The target surface covered by this nanobody was a patch of short helical stretches and adjoining loops on the ribonuclease P protein component of a Clostridiales bacterium. A structure prediction model supplied every structure and outcome below, so the effects on binding were plausible estimates and never measurements.

Target sequence: MQQQYRIRKNGHFRFVYRRGKHASGKLIRLHYVKARRIQVGFSVSRQVGGAVTRNLVKRRLRESFRHLIPDVKGGHYVFTANPASALASYQELSNQMRALLSRVDALKGAP

Starting nanobody sequence: DVQLVESGGGLVQPGGSLRLSCAASESISSTEWMAWYRQGPGEQRELVAVILGDTFPRYADSVKGRFTISRDNAKNMVYLLMSNLRPEDTAVYYCNRLSTSPWGQGTQVTVSS

Predicted complex (target, then binder):
């Protein structure tokens, strides 16, 4: 995930939370605001675990989204990890991410 | 402050079973995650299992198919049923809320011939 795609400011996270469409799964939640450029933020709370666990979950979410960038519409994305994500496989996280993107109509060329 | 007290540990042979219990001093909301952790000798504490309410368990890969987390809201209890135990499961086991509870003393599980 290159720096050009990252949401960095707390105000930007709050904007997406307030204004975005949202979808929730058992492992992660998504808030999405339509926009020209792709920007993405990942939130992993202390409820998920210690710093090592939170960083691992965040890294997996970044990697999953990076592979989906060609497939997603422009917009601001915030993914929030639920505690079960700490025990999920990479494939489970990836699959749920795609499902959530579909539910908020963020996939290009979706049927 | 919710106090959590672990019990049910002991010495077992490989392949054996144990049920760990976690007693909460007050009711834990069905919207909160409860978890079991373990810490082996010289290791960091690691997450073993989580459950939301009484319906959404998840497990670390090392224990899938052998351990079962469950919750009895009426009794303010969380359980970890451990089956087919292996020497590498030897650890002090702790329960906790994933958000805020102090750690208890834990309960020792030793799997040895």
């Amino acid at each position: 995930m290159q720096q050009q795609y990252r949401i960095r400011k707390n105000g930007h996270f709050r904007f997406v939370y307030r204004r975005g469409k949202h979808a929730s799964g058992k492992l992660i939640r998504l808030h999405y605001v339509k926009a020209r450029r792709i920007q993405v933020g990942f939130s992993v709370s202390r409820q998920v675990g210690g710093a090592v666990t939170r960083n691992l979950v965040k890294r997996r979410l970044r990697e999953s989204f990076r592979h989906l960038i060609p497939d997603v519409k422009g917009g601001h994305y915030v993914f929030t990890a639920n505690p079960a994500s700490a025990l999920a496989s990479y494939q489970e996280l990836s699959n749920q991410m795609r499902a959530l993107l579909s539910r908020v109509d963020a996939l290009k060329g979706a049927p | 402050d919710v106090q959590l007290v672990e019990s049910g540990g002991g010495l077992v042979q490989p392949g054996g079973s144990l049920r760990l219990s976690c007693a909460a001093s007050e009711s834990i909301s069905s919207t909160e995650w409860m978890a079991w952790y373990r810490q082996g000798p010289g290791e960091q504490r690691e997450l073993v299992a989580v459950i939301l309410g009484d319906t959404f368990p998840r497990y670390a890969d090392s224990v899938k198919g052998r351990f079962t987390i469950s919750r009895d809201n009426a009794k303010n209890m969380v359980y970890l049923l451990m089956s087919n135990l292996r020497p590498e499961d030897t650890a002090v086991y702790y329960c906790n809320r994933l958000s805020t509870s102090p750690w208890g003393q834990g309960t020792q599980v030793t799997v040895s011939s």

Residues were numbered sequentially along each chain, without an antibody numbering scheme. On the target, Arg46, Gln47, Pro83, Ala84, Ala86, Leu87 and Glu92 lay in helices, and Lys26, Leu27, Asn82 and Ala88 in loops. Every substitution was in the binder, and each mutant was built from and compared with the best design so far, the incumbent. The starting nanobody could not be placed on the target with confidence.

## Mutant 1: F56W+Y59N+L98P

In the F56W+Y59N+L98P mutant, predicted recognition of the target was improved over the starting design. In CDR2, Trp56 lay against target Lys26 and Asn59 grazed target Leu87, while Pro98 in CDR3 rested on target Gln47 and Pro83. An indole offers a broad face to a lysine side chain, and proline stiffens a loop, but neither could be credited alone. All three substitutions were carried forward.

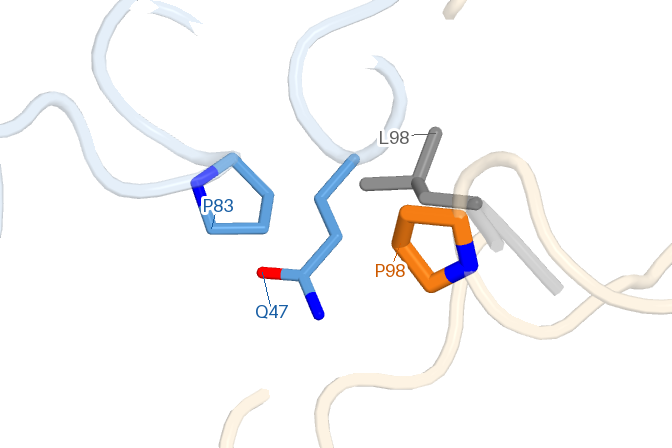
L98P is shown with target Gln47 and Pro83, with the old side chain in gray, the new one in orange and target residues in blue. Throughout, dashed lines are the polar contacts of just the one model drawn; the text follows the consensus of the predictions, so the two can differ.

## Mutant 2: V50I+R58G+P98Y

Under V50I+R58G+P98Y, modelled binding was far worse, and no reliable pose remained. In the incumbent, Val50 in CDR2 had touched target Ala84. Binder Arg58 had lain against target Leu87, hydrogen-bonded to its backbone and formed a salt bridge with target Glu92. Glycine could supply none of this, although the bulky tyrosine replacing Pro98 may have mattered as much.

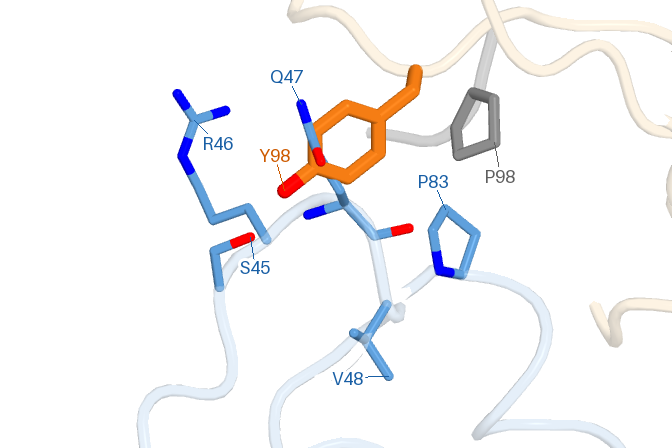
P98Y is shown with target Arg46, Gln47 and Pro83, the mutant overlaid on the earlier design's pose.

## Mutant 3: L52I+W56Q

The predicted binding outlook for L52I+W56Q was strongly negative, with the binder's placement becoming uncertain. Leu52 in CDR2 had made no consistent contact, whereas Trp56 had covered target Lys26. Loss of the aromatic ring was the more obvious suspect, though the pair was not separated.

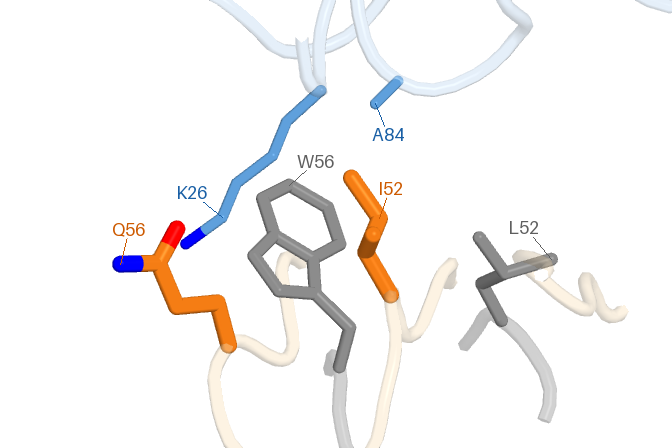
L52I and W56Q are shown with target Lys26 and Ala84.

## Mutant 4: S101T

S101T essentially left predicted binding as it was. Neither serine nor threonine at this CDR3 position engaged the target consistently, so the extra methyl group presumably had nothing to act on. The incumbent kept Ser101.

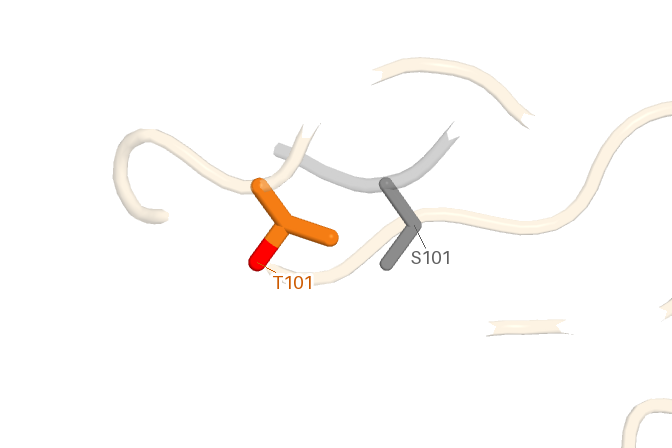
S101T is shown with no target residue near enough to be drawn.

## Mutant 5: N59L

In the N59L mutant, computed recognition was about equal to that of the incumbent. Leucine, like asparagine, only brushed target Leu87. A hydrophobic side chain pays when it is buried, and this position seemed too peripheral for that. Asn59 stayed.

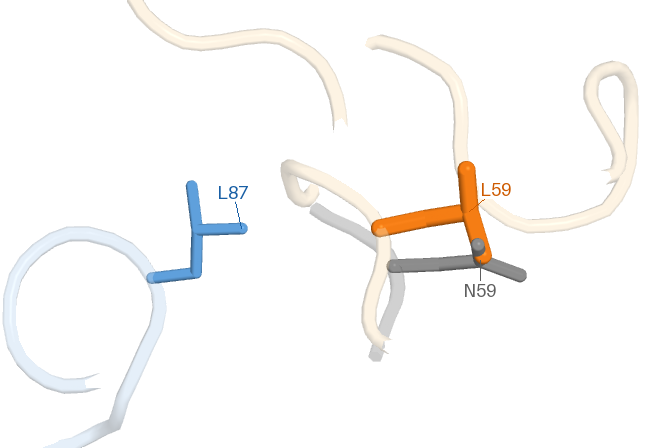
N59L is shown with target Leu87.

## Mutant 6: W56S

Under W56S, binding was predicted to be worse. Serine did not maintain the contact that tryptophan had made with target Lys26, and binder Arg58 also lost its hydrogen bond to the backbone of target Leu87. The large ring thus appeared to help seat the neighbouring part of CDR2 as well, and Trp56 was retained.

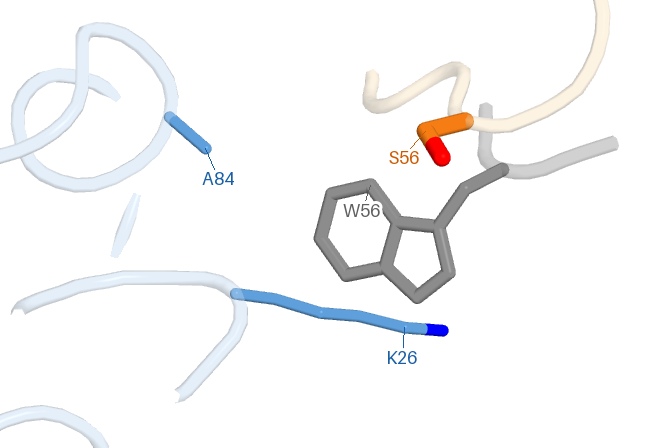
W56S is shown with target Lys26 and Ala84.

## Mutant 7: R58K

For R58K, the predicted binding outlook was strongly positive. Lysine gave up the backbone hydrogen bond but kept the salt bridge to target Glu92, and its packing extended from target Leu87 to Leu27 and Ala88 as well. Its slim, flexible chain probably fitted among these nonpolar residues better than the broad guanidinium group of arginine, while still delivering a positive charge. This mutant became the incumbent.

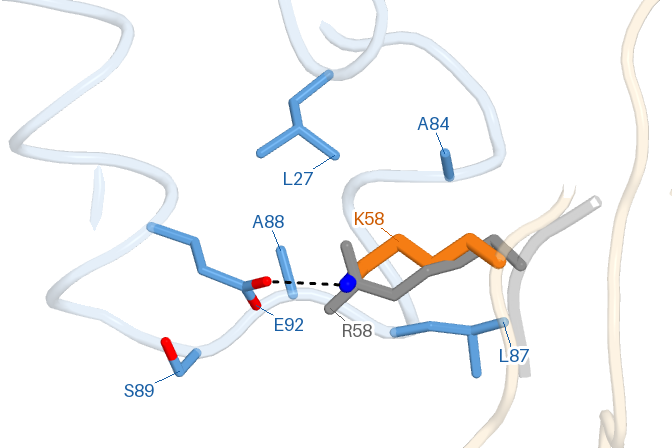
R58K is shown with target Leu27, Leu87, Ala88 and Glu92.

## Mutant 8: W56D+P98Y

The basic effect of W56D+P98Y was to reduce predicted binding sharply, leaving no trustworthy pose. In the incumbent, Trp56 had spanned target Lys26 and Ala84, and Pro98 had rested on target Pro83. Aspartate might in principle have paired with the lysine, but the mutant had exchanged two packing residues at once, and either loss could have been responsible.

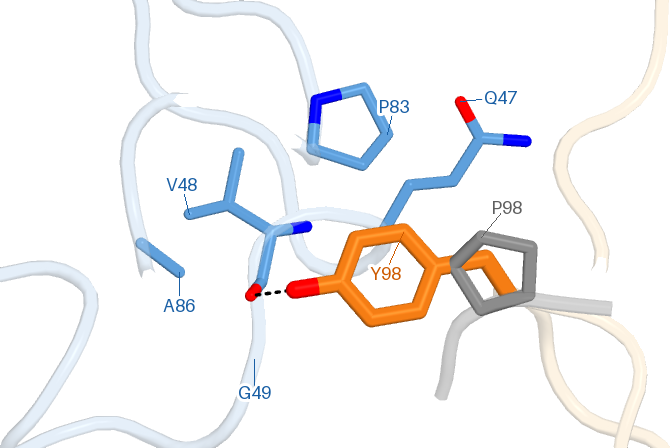
P98Y is shown with target Gln47, Pro83 and Ala86.

## Mutant 9: W33E+P98V+S99D

In the W33E+P98V+S99D mutant, modelled recognition was far poorer than in the incumbent, and the complex could no longer be predicted with confidence. Trp33 in CDR1 had covered target Asn82, Pro83 and Ala84, a largely nonpolar strip ill suited to glutamate. Ser99 in CDR3 had touched target Gln47 and hydrogen-bonded to the backbone of target Arg46. With Pro98 also replaced, the loss could not be assigned to one position.

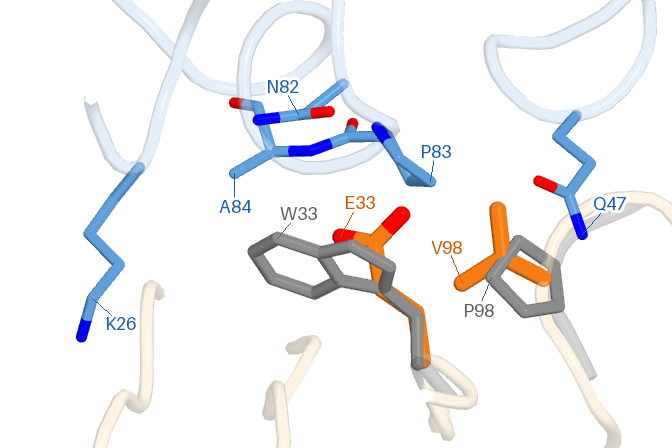
W33E and P98V are shown with target Gln47, Asn82, Pro83 and Ala84, the mutant overlaid on the earlier design's pose.

## Mutant 10: W56L+P98R

Under W56L+P98R, computed binding was much worse, again without a dependable pose. Leucine offered target Lys26 and Ala84 less surface than tryptophan had. Arginine put a long, charged chain where a compact ring had met target Pro83, close to an already basic part of the target. Either could have contributed.

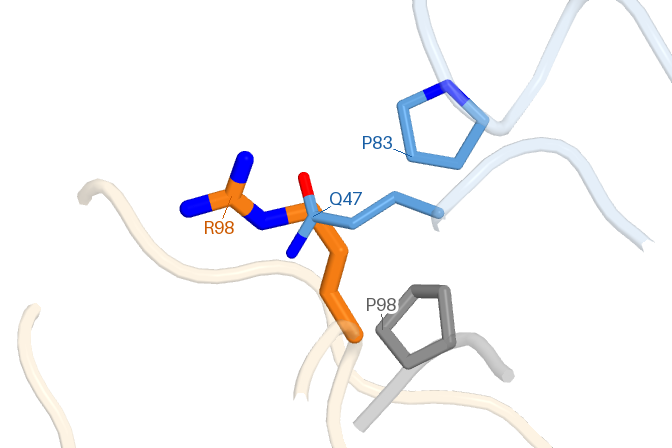
P98R is shown with target Gln47 and Pro83, the mutant overlaid on the earlier design's pose.

## Mutant 11: W33Y+W56Y

The binding outlook for W33Y+W56Y was predicted to be strongly negative. Both positions stayed aromatic, yet the model no longer settled on a placement. The two tryptophans had together covered target Lys26 and the stretch from Asn82 to Ala84, so at least one site seemed to need the size or shape of an indole.

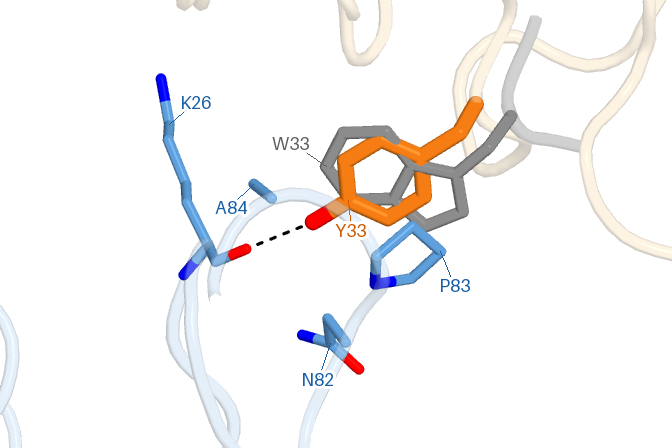
W33Y is shown with target Lys26, Asn82, Pro83 and Ala84.

## Mutant 12: P57R+S99G

Taken together, P57R+S99G boosted predicted binding. Position 57 in CDR2 had no consistent target contact before or after. Gly99 lacked the hydrogen bond from serine to the backbone of target Arg46, and only skimmed that residue and target Gln47. The contacts therefore did not explain the gain, which may have come from altered loop conformations. Both substitutions entered the incumbent.

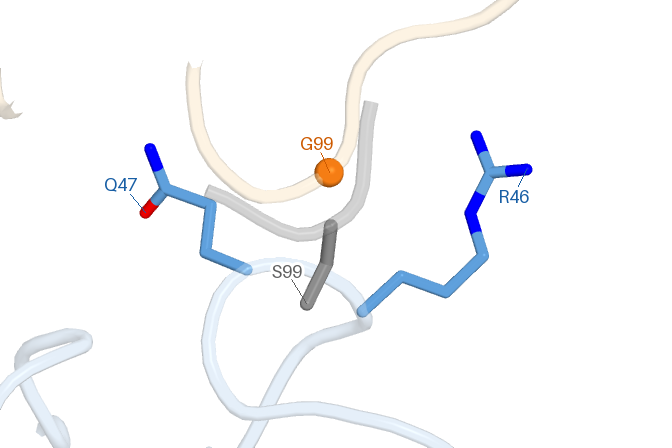
S99G is shown with target Arg46 and Gln47, the old binder overlaid on the new pose.

## Mutant 13: P98D

In the P98D mutant, recognition was predicted to be far poorer than in the incumbent. Aspartate formed a salt bridge with target Arg29, but the packing of proline against target Gln47 and Pro83 was lost. This single substitution isolated position 98 and suggested that the fit or rigidity of the ring was worth more than a new ion pair. Pro98 stayed.

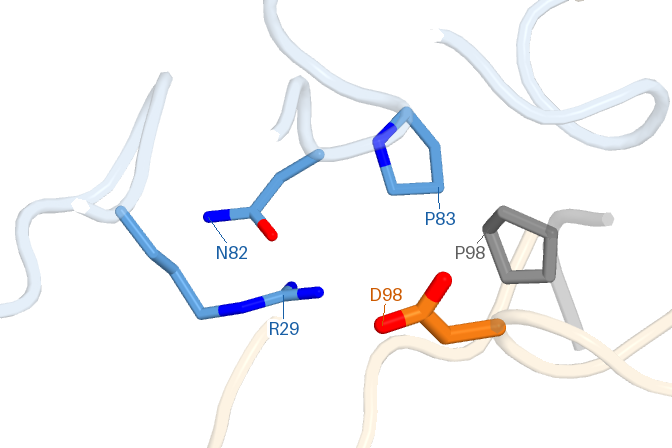
P98D is shown with target Arg29, Asn82 and Pro83, the old binder overlaid on the new pose.

## Mutant 14: N59S

Under N59S, modelled binding was essentially unaffected. Serine made the same glancing contact with target Leu87 as asparagine and leucine had, consistent with a tolerant position at the rim of the interface. The incumbent was unchanged.

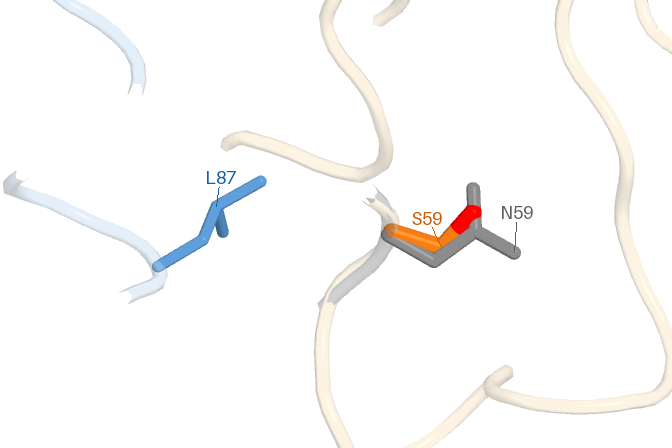
N59S is shown with target Leu87.

## Mutant 15: L52E

The predicted binding outlook for L52E was roughly neutral. Leucine had by now come into slight contact with target Lys26, and glutamate replaced this with a salt bridge. Exposed ion pairs often gain little because both charges must shed water, which may have been the case here. Leu52 was kept.

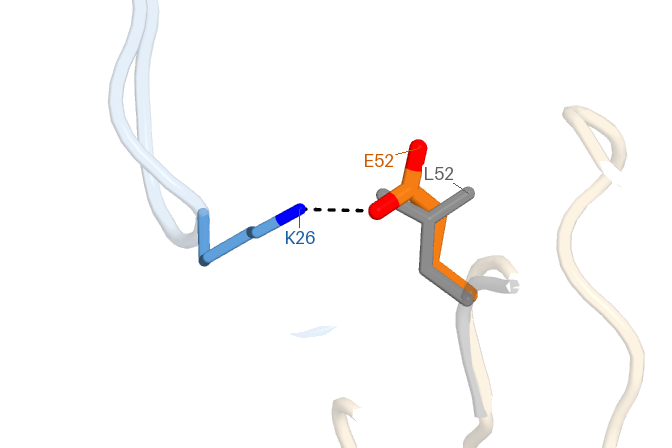
L52E is shown with target Lys26.

## Mutant 16: W56Y

W56Y left computed binding much as it was, and the incumbent kept Trp56. Tyrosine lay against target Lys26 and Ala84 just as tryptophan had, so either large ring appeared adequate. This pointed to W33Y as the likelier cause of the loss in mutant 11, although that comparison involved an earlier incumbent.

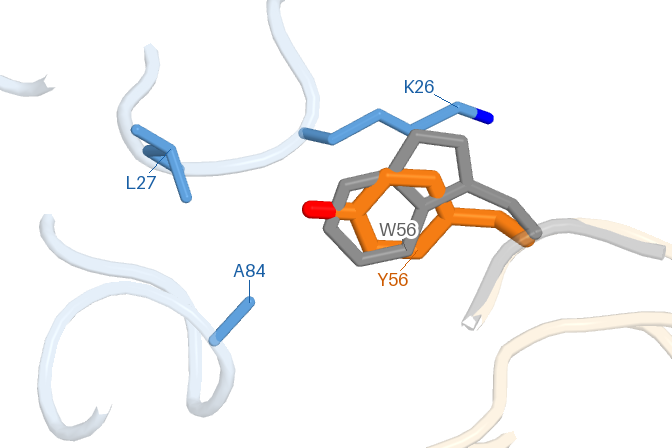
W56Y is shown with target Lys26, Leu27 and Ala84.

## Mutant 17: K58Q

In the K58Q mutant, predicted recognition was poorer than in the incumbent. Glutamine still touched target Leu87 but lost both the contact with target Ala88 and the salt bridge to target Glu92. Shorter and uncharged, it apparently lacked the combination of reach and charge that suited this site. Lys58 was retained.

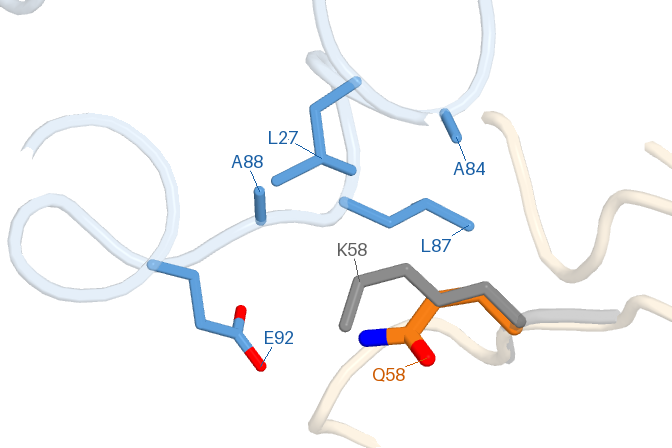
K58Q is shown with target Leu87, Ala88 and Glu92.

## Mutant 18: V50I

Under V50I, expected binding was about the same, and Val50 stayed. Valine had touched target Ala84 and Leu87, whereas isoleucine touched Pro83 and Ala84, trading one nonpolar contact for another. The loss in mutant 2 was therefore more plausibly due to R58G, P98Y or both.

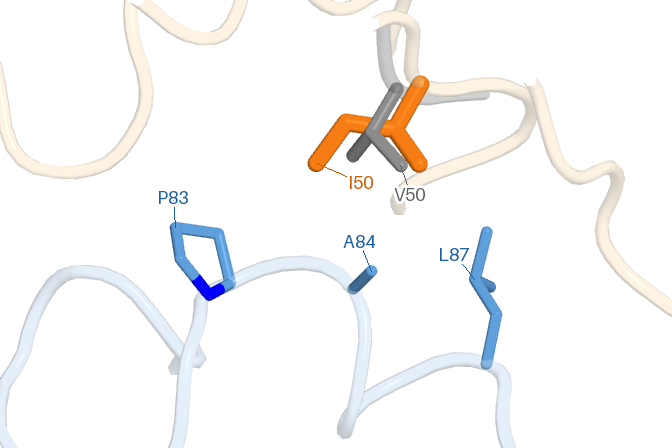
V50I is shown with target Pro83, Ala84 and Leu87.

## The resulting design

The best design overall was mutant 12, which carried F56W+P57R+R58K+Y59N+L98P+S99G relative to the start. Its interface was modelled with confidence, and its predicted binding was far better than that of the starting nanobody.

Final nanobody sequence: DVQLVESGGGLVQPGGSLRLSCAASESISSTEWMAWYRQGPGEQRELVAVILGDTWRKNADSVKGRFTISRDNAKNMVYLLMSNLRPEDTAVYYCNRPGTSPWGQGTQVTVSS

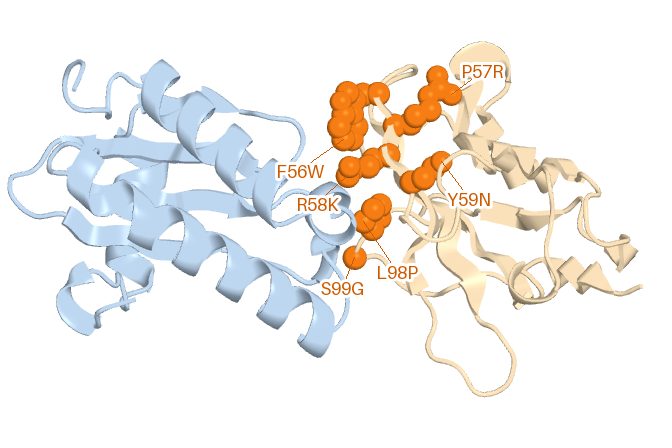
The whole final complex is shown with the target in pale blue, the binder in pale orange and the side chains that differ from the start as orange spheres.

The predictions favored a binder that covered the nonpolar target residues Pro83, Ala84 and Leu87 with closely fitting side chains. Tryptophan at binder position 33 lay across target Asn82 to Ala84, although it was never varied alone. Valine or isoleucine served at position 50, and the untested framework residue Leu47 added contact with target Leu87. Around this core, the predictions favored tryptophan or tyrosine at 56 against target Lys26 and Ala84, and proline at 98 against target Gln47 and Pro83. At 58 they favored lysine, which could lie along target Leu87 and Ala88 while pairing with Glu92. Arg57 and Gly99 were favored as a pair, and positions 52, 59 and 101 tolerated the single substitutions tried.

The predictions argued against shrinking position 56 to a small polar residue, removing the charge at 58, or replacing Trp33 or Pro98, every attempt at which fared far worse. New salt bridges were no substitute for fit: the one to target Lys26 brought no predicted gain, and the one to target Arg29 did not make up for the loss of proline.